The target is an SCP2 domain-containing protein from Alphaproteobacteria, or possibly one domain of it.

Target sequence: MGDAHAHAGAAAFEGRMDISGSGFWDLLVAAAADDADLCGKAAHARACAFAVRIDDAQHLLEFHRGVLARLEGKDLTGIRFSISGPRSEWEKVITGAIPYARAINVFHGRLRVEGDALSVLWMTPALWQLWRVSARLVGGIGHG

Starting nanobody, numbered sequentially along the chain: EVQLVESGGGLVQAGGSLRLSCVASGITSSRKSMAWYRQPPGNERDWVATITKSGSPYADSVKGRFTVSRDNAKNTLYLQMNSLEPEDTATYYCWDFKRQIWGQGTLVTVSS

Here is the predicted structure of the unmutated complex.
Amino acid sequence: MGDAHAHAGAAAFEGRMDISGSGFWDLLVAAAADDADLCGKAAHARACAFAVRIDDAQHLLEFHRGVLARLEGKDLTGIRFSISGPRSEWEKVITGAIPYARAINVFHGRLRVEGDALSVLWMTPALWQLWRVSARLVGGIGHG
Amino acid sequence: EVQLVESGGGLVQAGGSLRLSCVASGITSSRKSMAWYRQPPGNERDWVATITKSGSPYADSVKGRFTVSRDNAKNTLYLQMNSLEPEDTATYYCWDFKRQIWGQGTLVTVSS
């Protein structure tokens, strides 16, 4: 069986995005609005605001009725949980190199989830899909 | 087979403007997402802007100066670049998320 070009036309590589930058999170919010699976999973969750912390950078997000949005204010009283960790671990999750569940594992993962446990439980299916959306944006890989 | 062909690059003085085009040849369908990237000499391809169904987000460094748009009838993606700076010097590429292909690139050089 030869070494025929079974994957002719495959792109050599993804471009680079600054995942700590505001522009990337604007892109993710826009892409989330176009993903029907994410909208469906988020529609069943309570309205929930959360923080993504990448080293010293912070991005405040909220799911409300299936819609992901950026929060511009500094009102942290509405934040139910945070996901924090180093850029290197976030890059693996956002590109799909490792599953989100592995990154938040308390024994082996480098992302820490802190806050209201029920909010985290309710948001978990939507969070898993959100990182699949991000992987399509930054990698172009795994789009099916 | 679909190919992407960028054009419109050239030499321009700082403060000037250029409009880049990316034409998709072959059989195409409406695209939800296409993007512009740029590769400065000796560097990696950095994201510039994406056009999606829901909006057109921009990298922080170009926000307010660059505008992405498309003409679906002509299968063409555009990048309007205003207030150009020497740091914008790069080869500009378009990317098709669905087909996972790059164009060949068009060189933009911004002089002082």

All structures and binding outcomes described here are computed, and none has been measured.

The first design combines K53E and S54A in CDR2, and is predicted to impair binding severely. In the parent, K53 rests against target D34, while S54 hydrogen-bonds to that aspartate and touches target A30. The variant has no reliable pose, so its contacts are unknown. Placing an acid beside D34 while removing a hydroxyl that bonds to it is a plausible cause. The starting nanobody remains the parent.

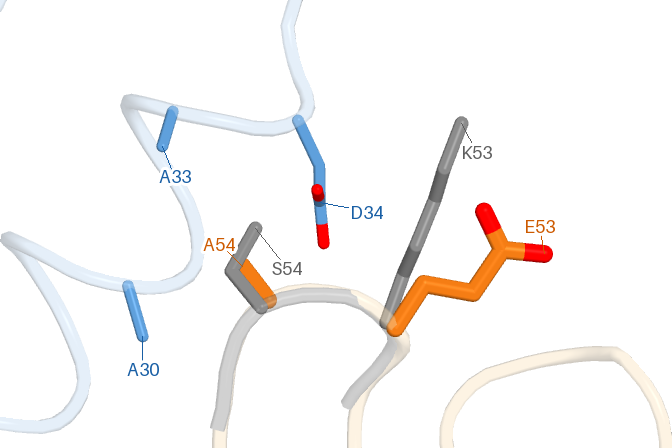
K53E and S54A, overlaid on the parent's pose near target A30, A33 and D34, with old side chains in gray, new ones in orange and target residues in blue. Throughout, dashed lines are the polar contacts of just the one model drawn; some don't hold up in repeat predictions, and the text doesn't count them.

With P57L and Y58K, also in CDR2, the predicted loss is large. The parent's compact P57 sits against D26 and L27 of a target helix, and Y58 only grazes target G23. The model cannot place the variant with confidence. Leucine may be too bulky for the proline's site, although the lysine could also be responsible.

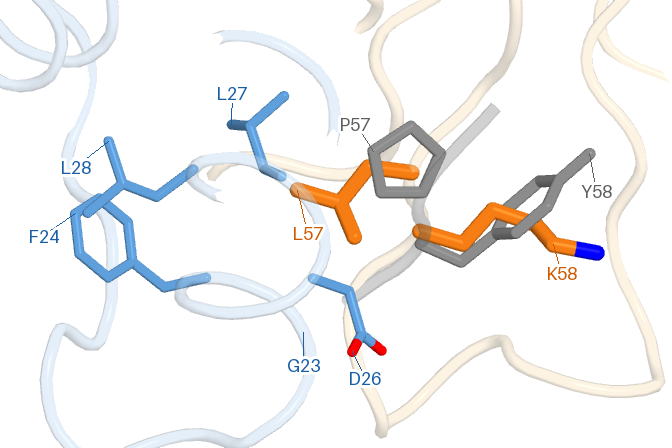
P57L and Y58K, overlaid on the parent's pose beside target G23, F24, D26, L27 and L28.

Pairing T52F with P57D gives a far poorer predicted binder, again without a dependable pose. In the parent, T52 of CDR2 lightly contacts target L27, A30 and D34. A phenyl ring may not fit there, and an aspartate at 57 would bring negative charge close to target D26.

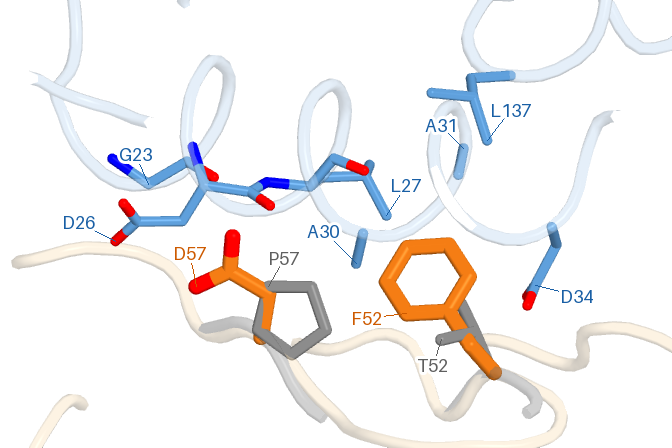
T52F and P57D, overlaid on the parent's pose near target D26, L27, A30 and D34.

T52I, together with F97Y in CDR3, is expected to enhance affinity. Where threonine only brushed the helix, isoleucine packs against target A30 and A31, whose small methyl groups suit a nonpolar partner. Y97 lies against target L137, as the phenylalanine did. The contacts point toward position 52 as the source of the gain, but neither mutation is tested alone. Both are carried forward in a new parent.

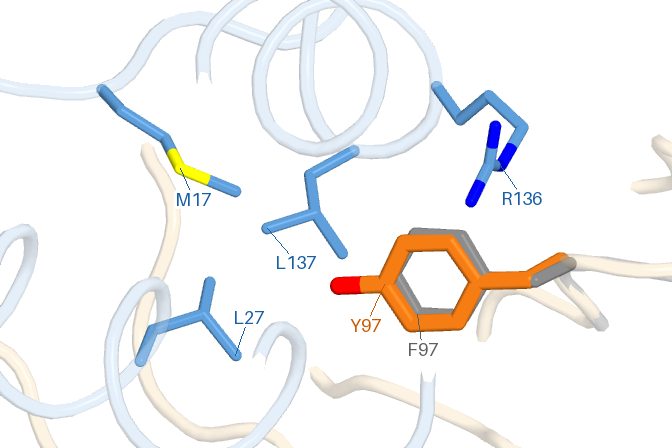
F97Y, shown with target M17, L27, R136 and L137.

The next design carries G55A, P57L and Y97S, and is much inferior by the score. G55 in CDR2 has no stable contact in the parent, whereas P57 meets target D26 and L27, and Y97 covers target L137. No trustworthy pose emerges. Serine gives up the aromatic surface and leucine may crowd the helix, so this result says little about G55A itself.

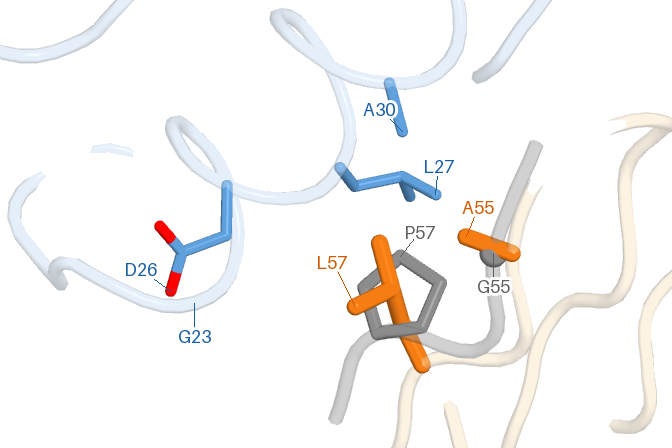
G55A and P57L, shown with target G23, D26, L27 and A30.

I52H combined with W95I in CDR3 is expected to reduce affinity sharply. The parent's I52 contacts target A30 and A31, and its W95 lies against target F13. The variant's placement is uncertain, but a polar ring probably suits the alanines less well, and isoleucine cannot supply the broad face of a tryptophan.

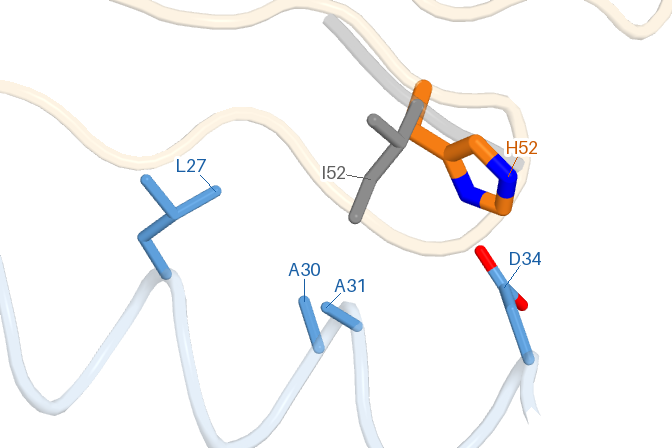
I52H, overlaid on the parent's pose near target L27, A30, A31 and D34.

A large predicted loss follows from I52Q, Y97N and R99G. Q52 still reaches target A30 and A31, but brings a polar amide to a nonpolar patch. N97 gives up the tyrosine's packing on target L137 and merely grazes target R136, while CDR3 position 99 has no lasting contact before or after. Binder D60 and K63 gain hydrogen bonds to target S22, though D60 loses its packing there. The reduced hydrophobic character at 52 and 97 is the likeliest explanation.

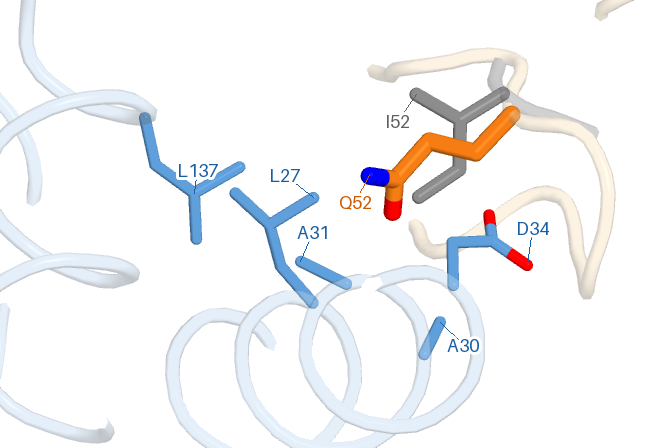
I52Q, shown with target L27, A30, A31, D34 and L137.

I52L with I101Y leaves predicted binding essentially unchanged. Leucine covers the same target A30 and A31 as isoleucine, consistent with their similar size and chemistry. In CDR3, I101 only skims target G9 and A10, and the tyrosine makes no persistent contact. The parent is retained.

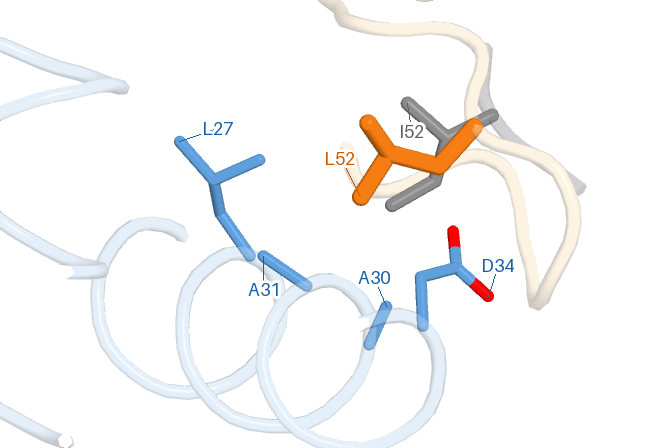
I52L, shown with target L27, A30, A31 and D34.

The combination of S56T, P57A and Q100R is superior by the score. A57 keeps the proline's packing on target D26 and L27, and framework W47 gains a contact with target F24. The smaller residue may let the nanobody settle more closely against the helix. Position 56 in CDR2 still has no regular partner, and in CDR3 a glancing contact between Q100 and target A10 gives way to equally light ones between R100 and target A11, F13 and G139. The credit cannot be divided, and all three mutations pass into the new parent.

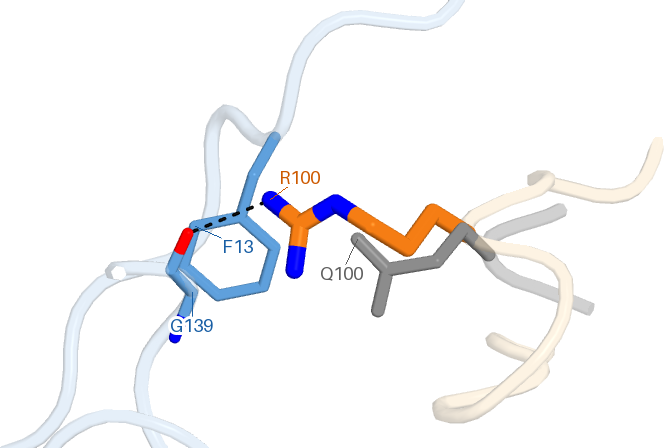
Q100R, shown with target F13 and G139.

Introducing I52L, A57M and Y97L is predicted to impair binding greatly. L52 and M57 keep their predecessors' partners, and L97 packs on target R136 as well as L137, but the nanobody shifts. Despite new hydrogen bonds to target D34, R136 and L137, the framework loses the salt bridge from R45 to target E14, along with the packing of Y37 on target F13 and W47 on target G23. Since I52L was tolerated earlier, the long methionine or the missing aromatic ring is the more likely cause.

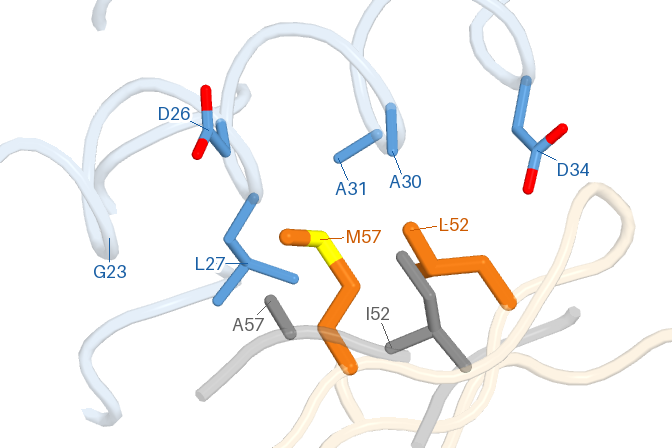
I52L and A57M, shown with target G23, D26, L27, A30, A31 and D34.

S54D, G55L and A57G together yield a much poorer predicted binder, for which no pose is well defined. The parent's S54 hydrogen-bonds to target D34 through both backbone and side chain, and an aspartate in its place could repel that residue. G55L adds bulk where there was no stable contact, while A57G removes the methyl group facing target D26 and L27.

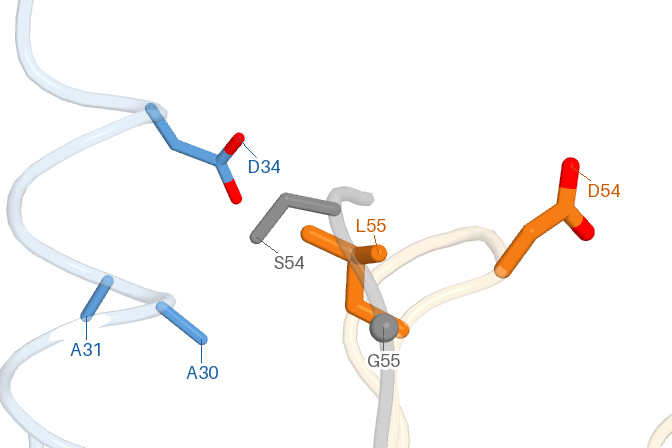
S54D, G55L and A57G are made together, with the first two overlaid on the parent's pose near target A30, A31 and D34.

For T50D, I52V and Y58F, all in CDR2, affinity is expected to fall steeply. In the parent, T50 packs against target L27, I52 against target A30 and A31, and Y58 just reaches target G23. The variant is not reliably positioned. Valine and phenylalanine are modest changes, which makes burying an aspartate against the leucine the most suspect of the three.

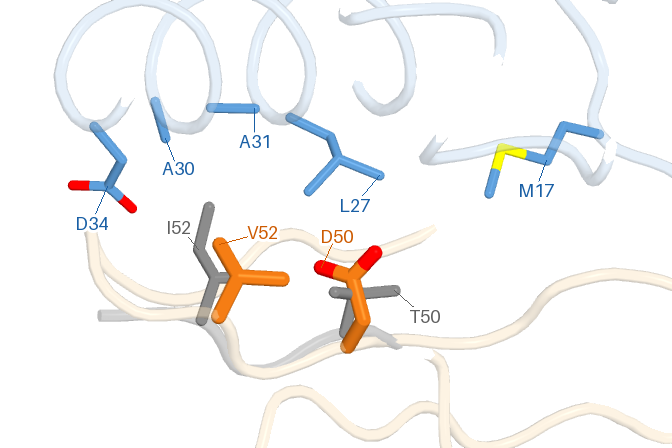
T50D and I52V, overlaid on the parent's pose near target M17, L27, A30, A31 and D34.

The design with I52K and W95T is far inferior by the score. K52 retains contact with target A30 and A31 and adds a salt bridge to target D34, but T95 no longer holds target F13. The pose moves, separating binder W47 from target F24 and costing K53 its packing and S54 its backbone hydrogen bond with target D34. The new charge pair apparently cannot offset these changes.

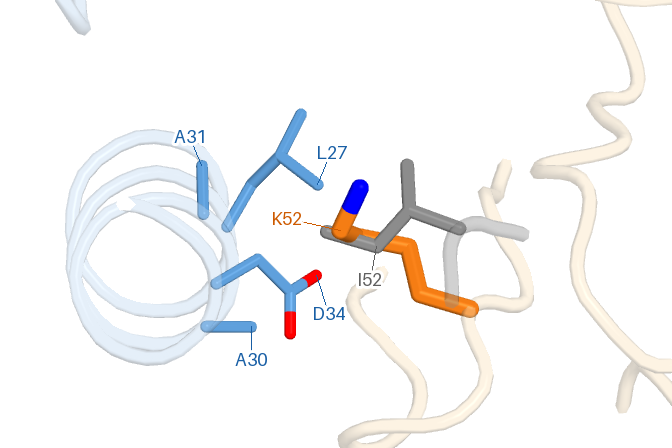
I52K, shown with target L27, A30, A31 and D34.

W95L and R100L produce a large predicted loss. Both leucines pack on target F13, previously contacted by W95 and only lightly by R100, and binder D60 gains a hydrogen bond to target S22. However, binder R45 and W102 lose their contacts with target E14, and Y97 leaves target L137. Tryptophan may support the surrounding interface in a way that a smaller hydrophobic residue cannot, though R100L could contribute too.

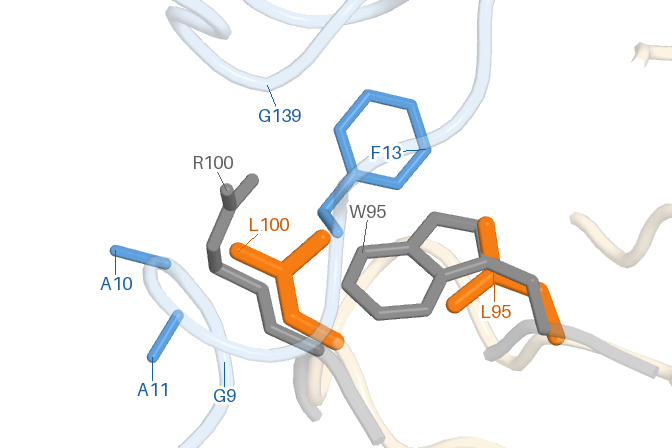
W95L and R100L, shown with target G9, A10, A11, F13 and G139.

I52H with K53G is expected to reduce affinity substantially. The histidine trades the isoleucine's contact with target A30 for packing and a hydrogen bond at target D34, while keeping A31. G53 loses the lysine's contact with D34, and binder S54 no longer bonds to it. One new polar interaction seems a poor exchange for the parent's arrangement along this helix.

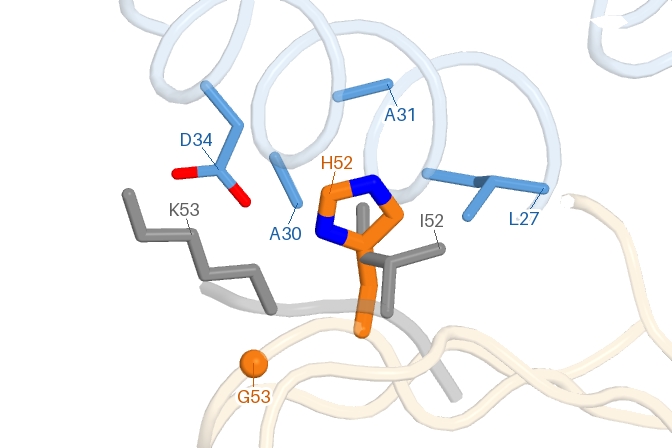
I52H and K53G, shown with target L27, A30, A31 and D34.

S54P and G55A are predicted to improve binding. Proline abandons the serine's hydrogen bonds to target D34, and A55 only brushes target A30, so the local contacts do not explain the gain. Both mutations restrict the backbone and may favor a suitable CDR2 shape. In CDR3, W95 now packs on target G140 and hydrogen-bonds to its backbone, and Y97 moves from target L137 to G140. Framework W102 loses contact with target E14 and G15. This design becomes the parent, showing that the serine's bonds are dispensable in this setting.

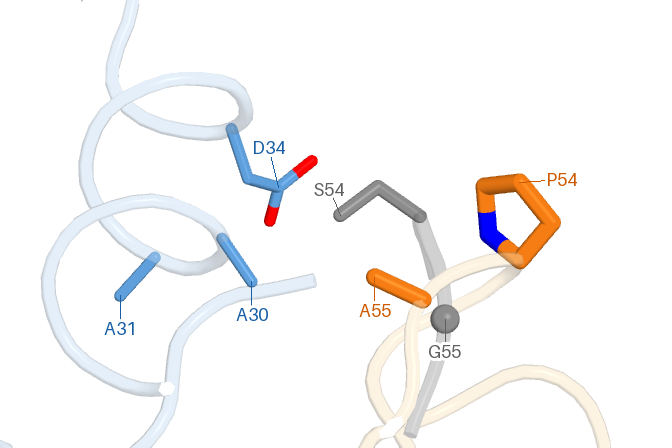
S54P and G55A, shown with target A30, A31 and D34.

Y97L with R100K is a poorer predicted binder. In the parent, Y97 lies along target G140, I141 and G142, while R100 packs on I141 and hydrogen-bonds to the backbone of target G139. After a shift in pose, L97 only grazes target L137, K100 skims target G9, A10 and A11, and binder W95 loses its hold on G140. A flat ring and a guanidinium group probably suit the exposed backbone of this glycine-rich tail better than their replacements do.

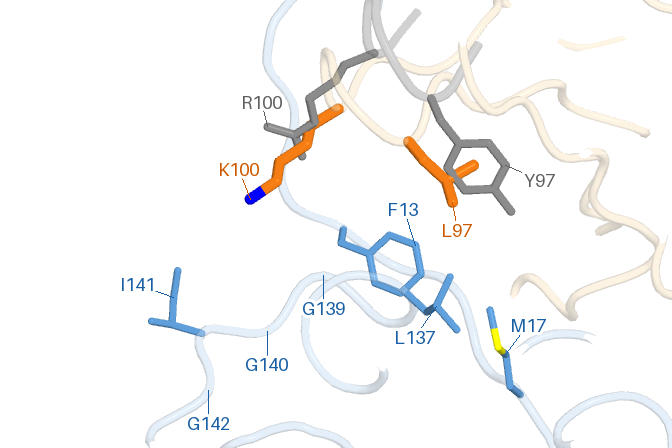
Y97L and R100K, shown with target F13, M17, L137 and G139 to G142.

Combining I52H and A57G is predicted to impair binding heavily. The parent's I52 packs on target L27, A30 and A31, whereas H52 contacts target L137 instead. G57 only brushes target G23 and L27, in place of the alanine's packing on D26 and L27. Binder P54 and A55 gain contacts with target D34 and A30, respectively, and Y97 returns to target L137, but both W95 and Y97 leave target G140. Weaker packing on the helix may unsettle the CDR3 contacts as well.

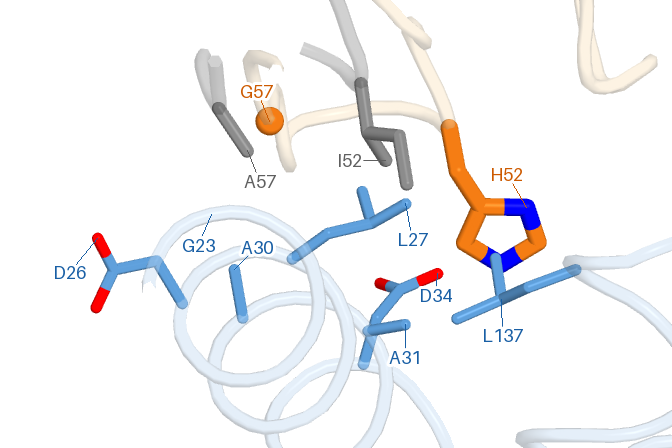
I52H and A57G, shown with target G23, D26, L27, A30, A31, D34 and L137.

The best design overall is therefore the one formed by adding S54P and G55A. It carries T52I, S54P, G55A, S56T, P57A, F97Y and Q100R, has a confidently modelled interface, and is a far better predicted binder than the starting nanobody.

Final sequence: EVQLVESGGGLVQAGGSLRLSCVASGITSSRKSMAWYRQPPGNERDWVATIIKPATAYADSVKGRFTVSRDNAKNTLYLQMNSLEPEDTATYYCWDYKRRIWGQGTLVTVSS

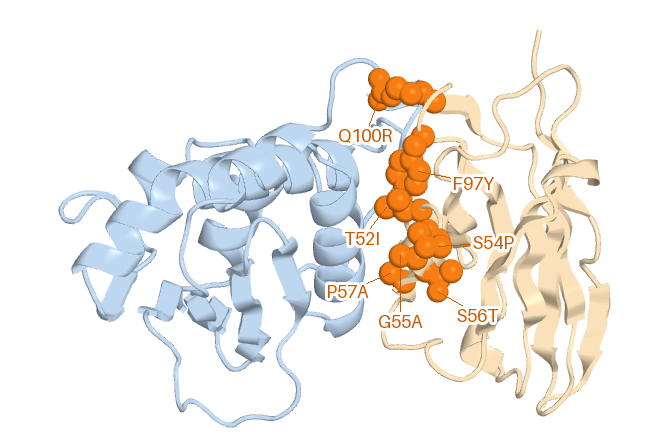
The final complex, with the target in pale blue, the binder in pale orange and side chains that differ from the start as orange spheres.

The predictions favor a binder that engages three parts of this target. The loop from target F13 to M17 is held by the framework: Y37 and W102 pack on F13, R45 pairs with E14, and E44 and D46 pair with R16, whose backbone bonds to R45 and W47. Nearby, binder D60 bonds to the backbone of target S22 and G23, and K63 pairs with target D26. These framework positions were never mutated, so their importance is inferred from contacts alone.

Along the helix from target G23 to A31, the predictions favor close, largely nonpolar packing: W47 and T50 against target L27, isoleucine or perhaps leucine at 52, and alanine at 57. Proline at 54 with alanine at 55 is preferred as a pair. At the tail, from target G139 to G142, they favor tryptophan at 95, tyrosine at 97 and arginine at 100, which together provide broad surfaces and backbone hydrogen bonds.

The choices to avoid are acids at binder positions 50, 53, 54 and 57, glycine or long side chains at 57, polar or bulky replacements for I52, and nonaromatic residues at 95 or 97. Each was tested only alongside other mutations, so the warnings are strongest where predicted losses recur, at 52, 57, 95 and 97.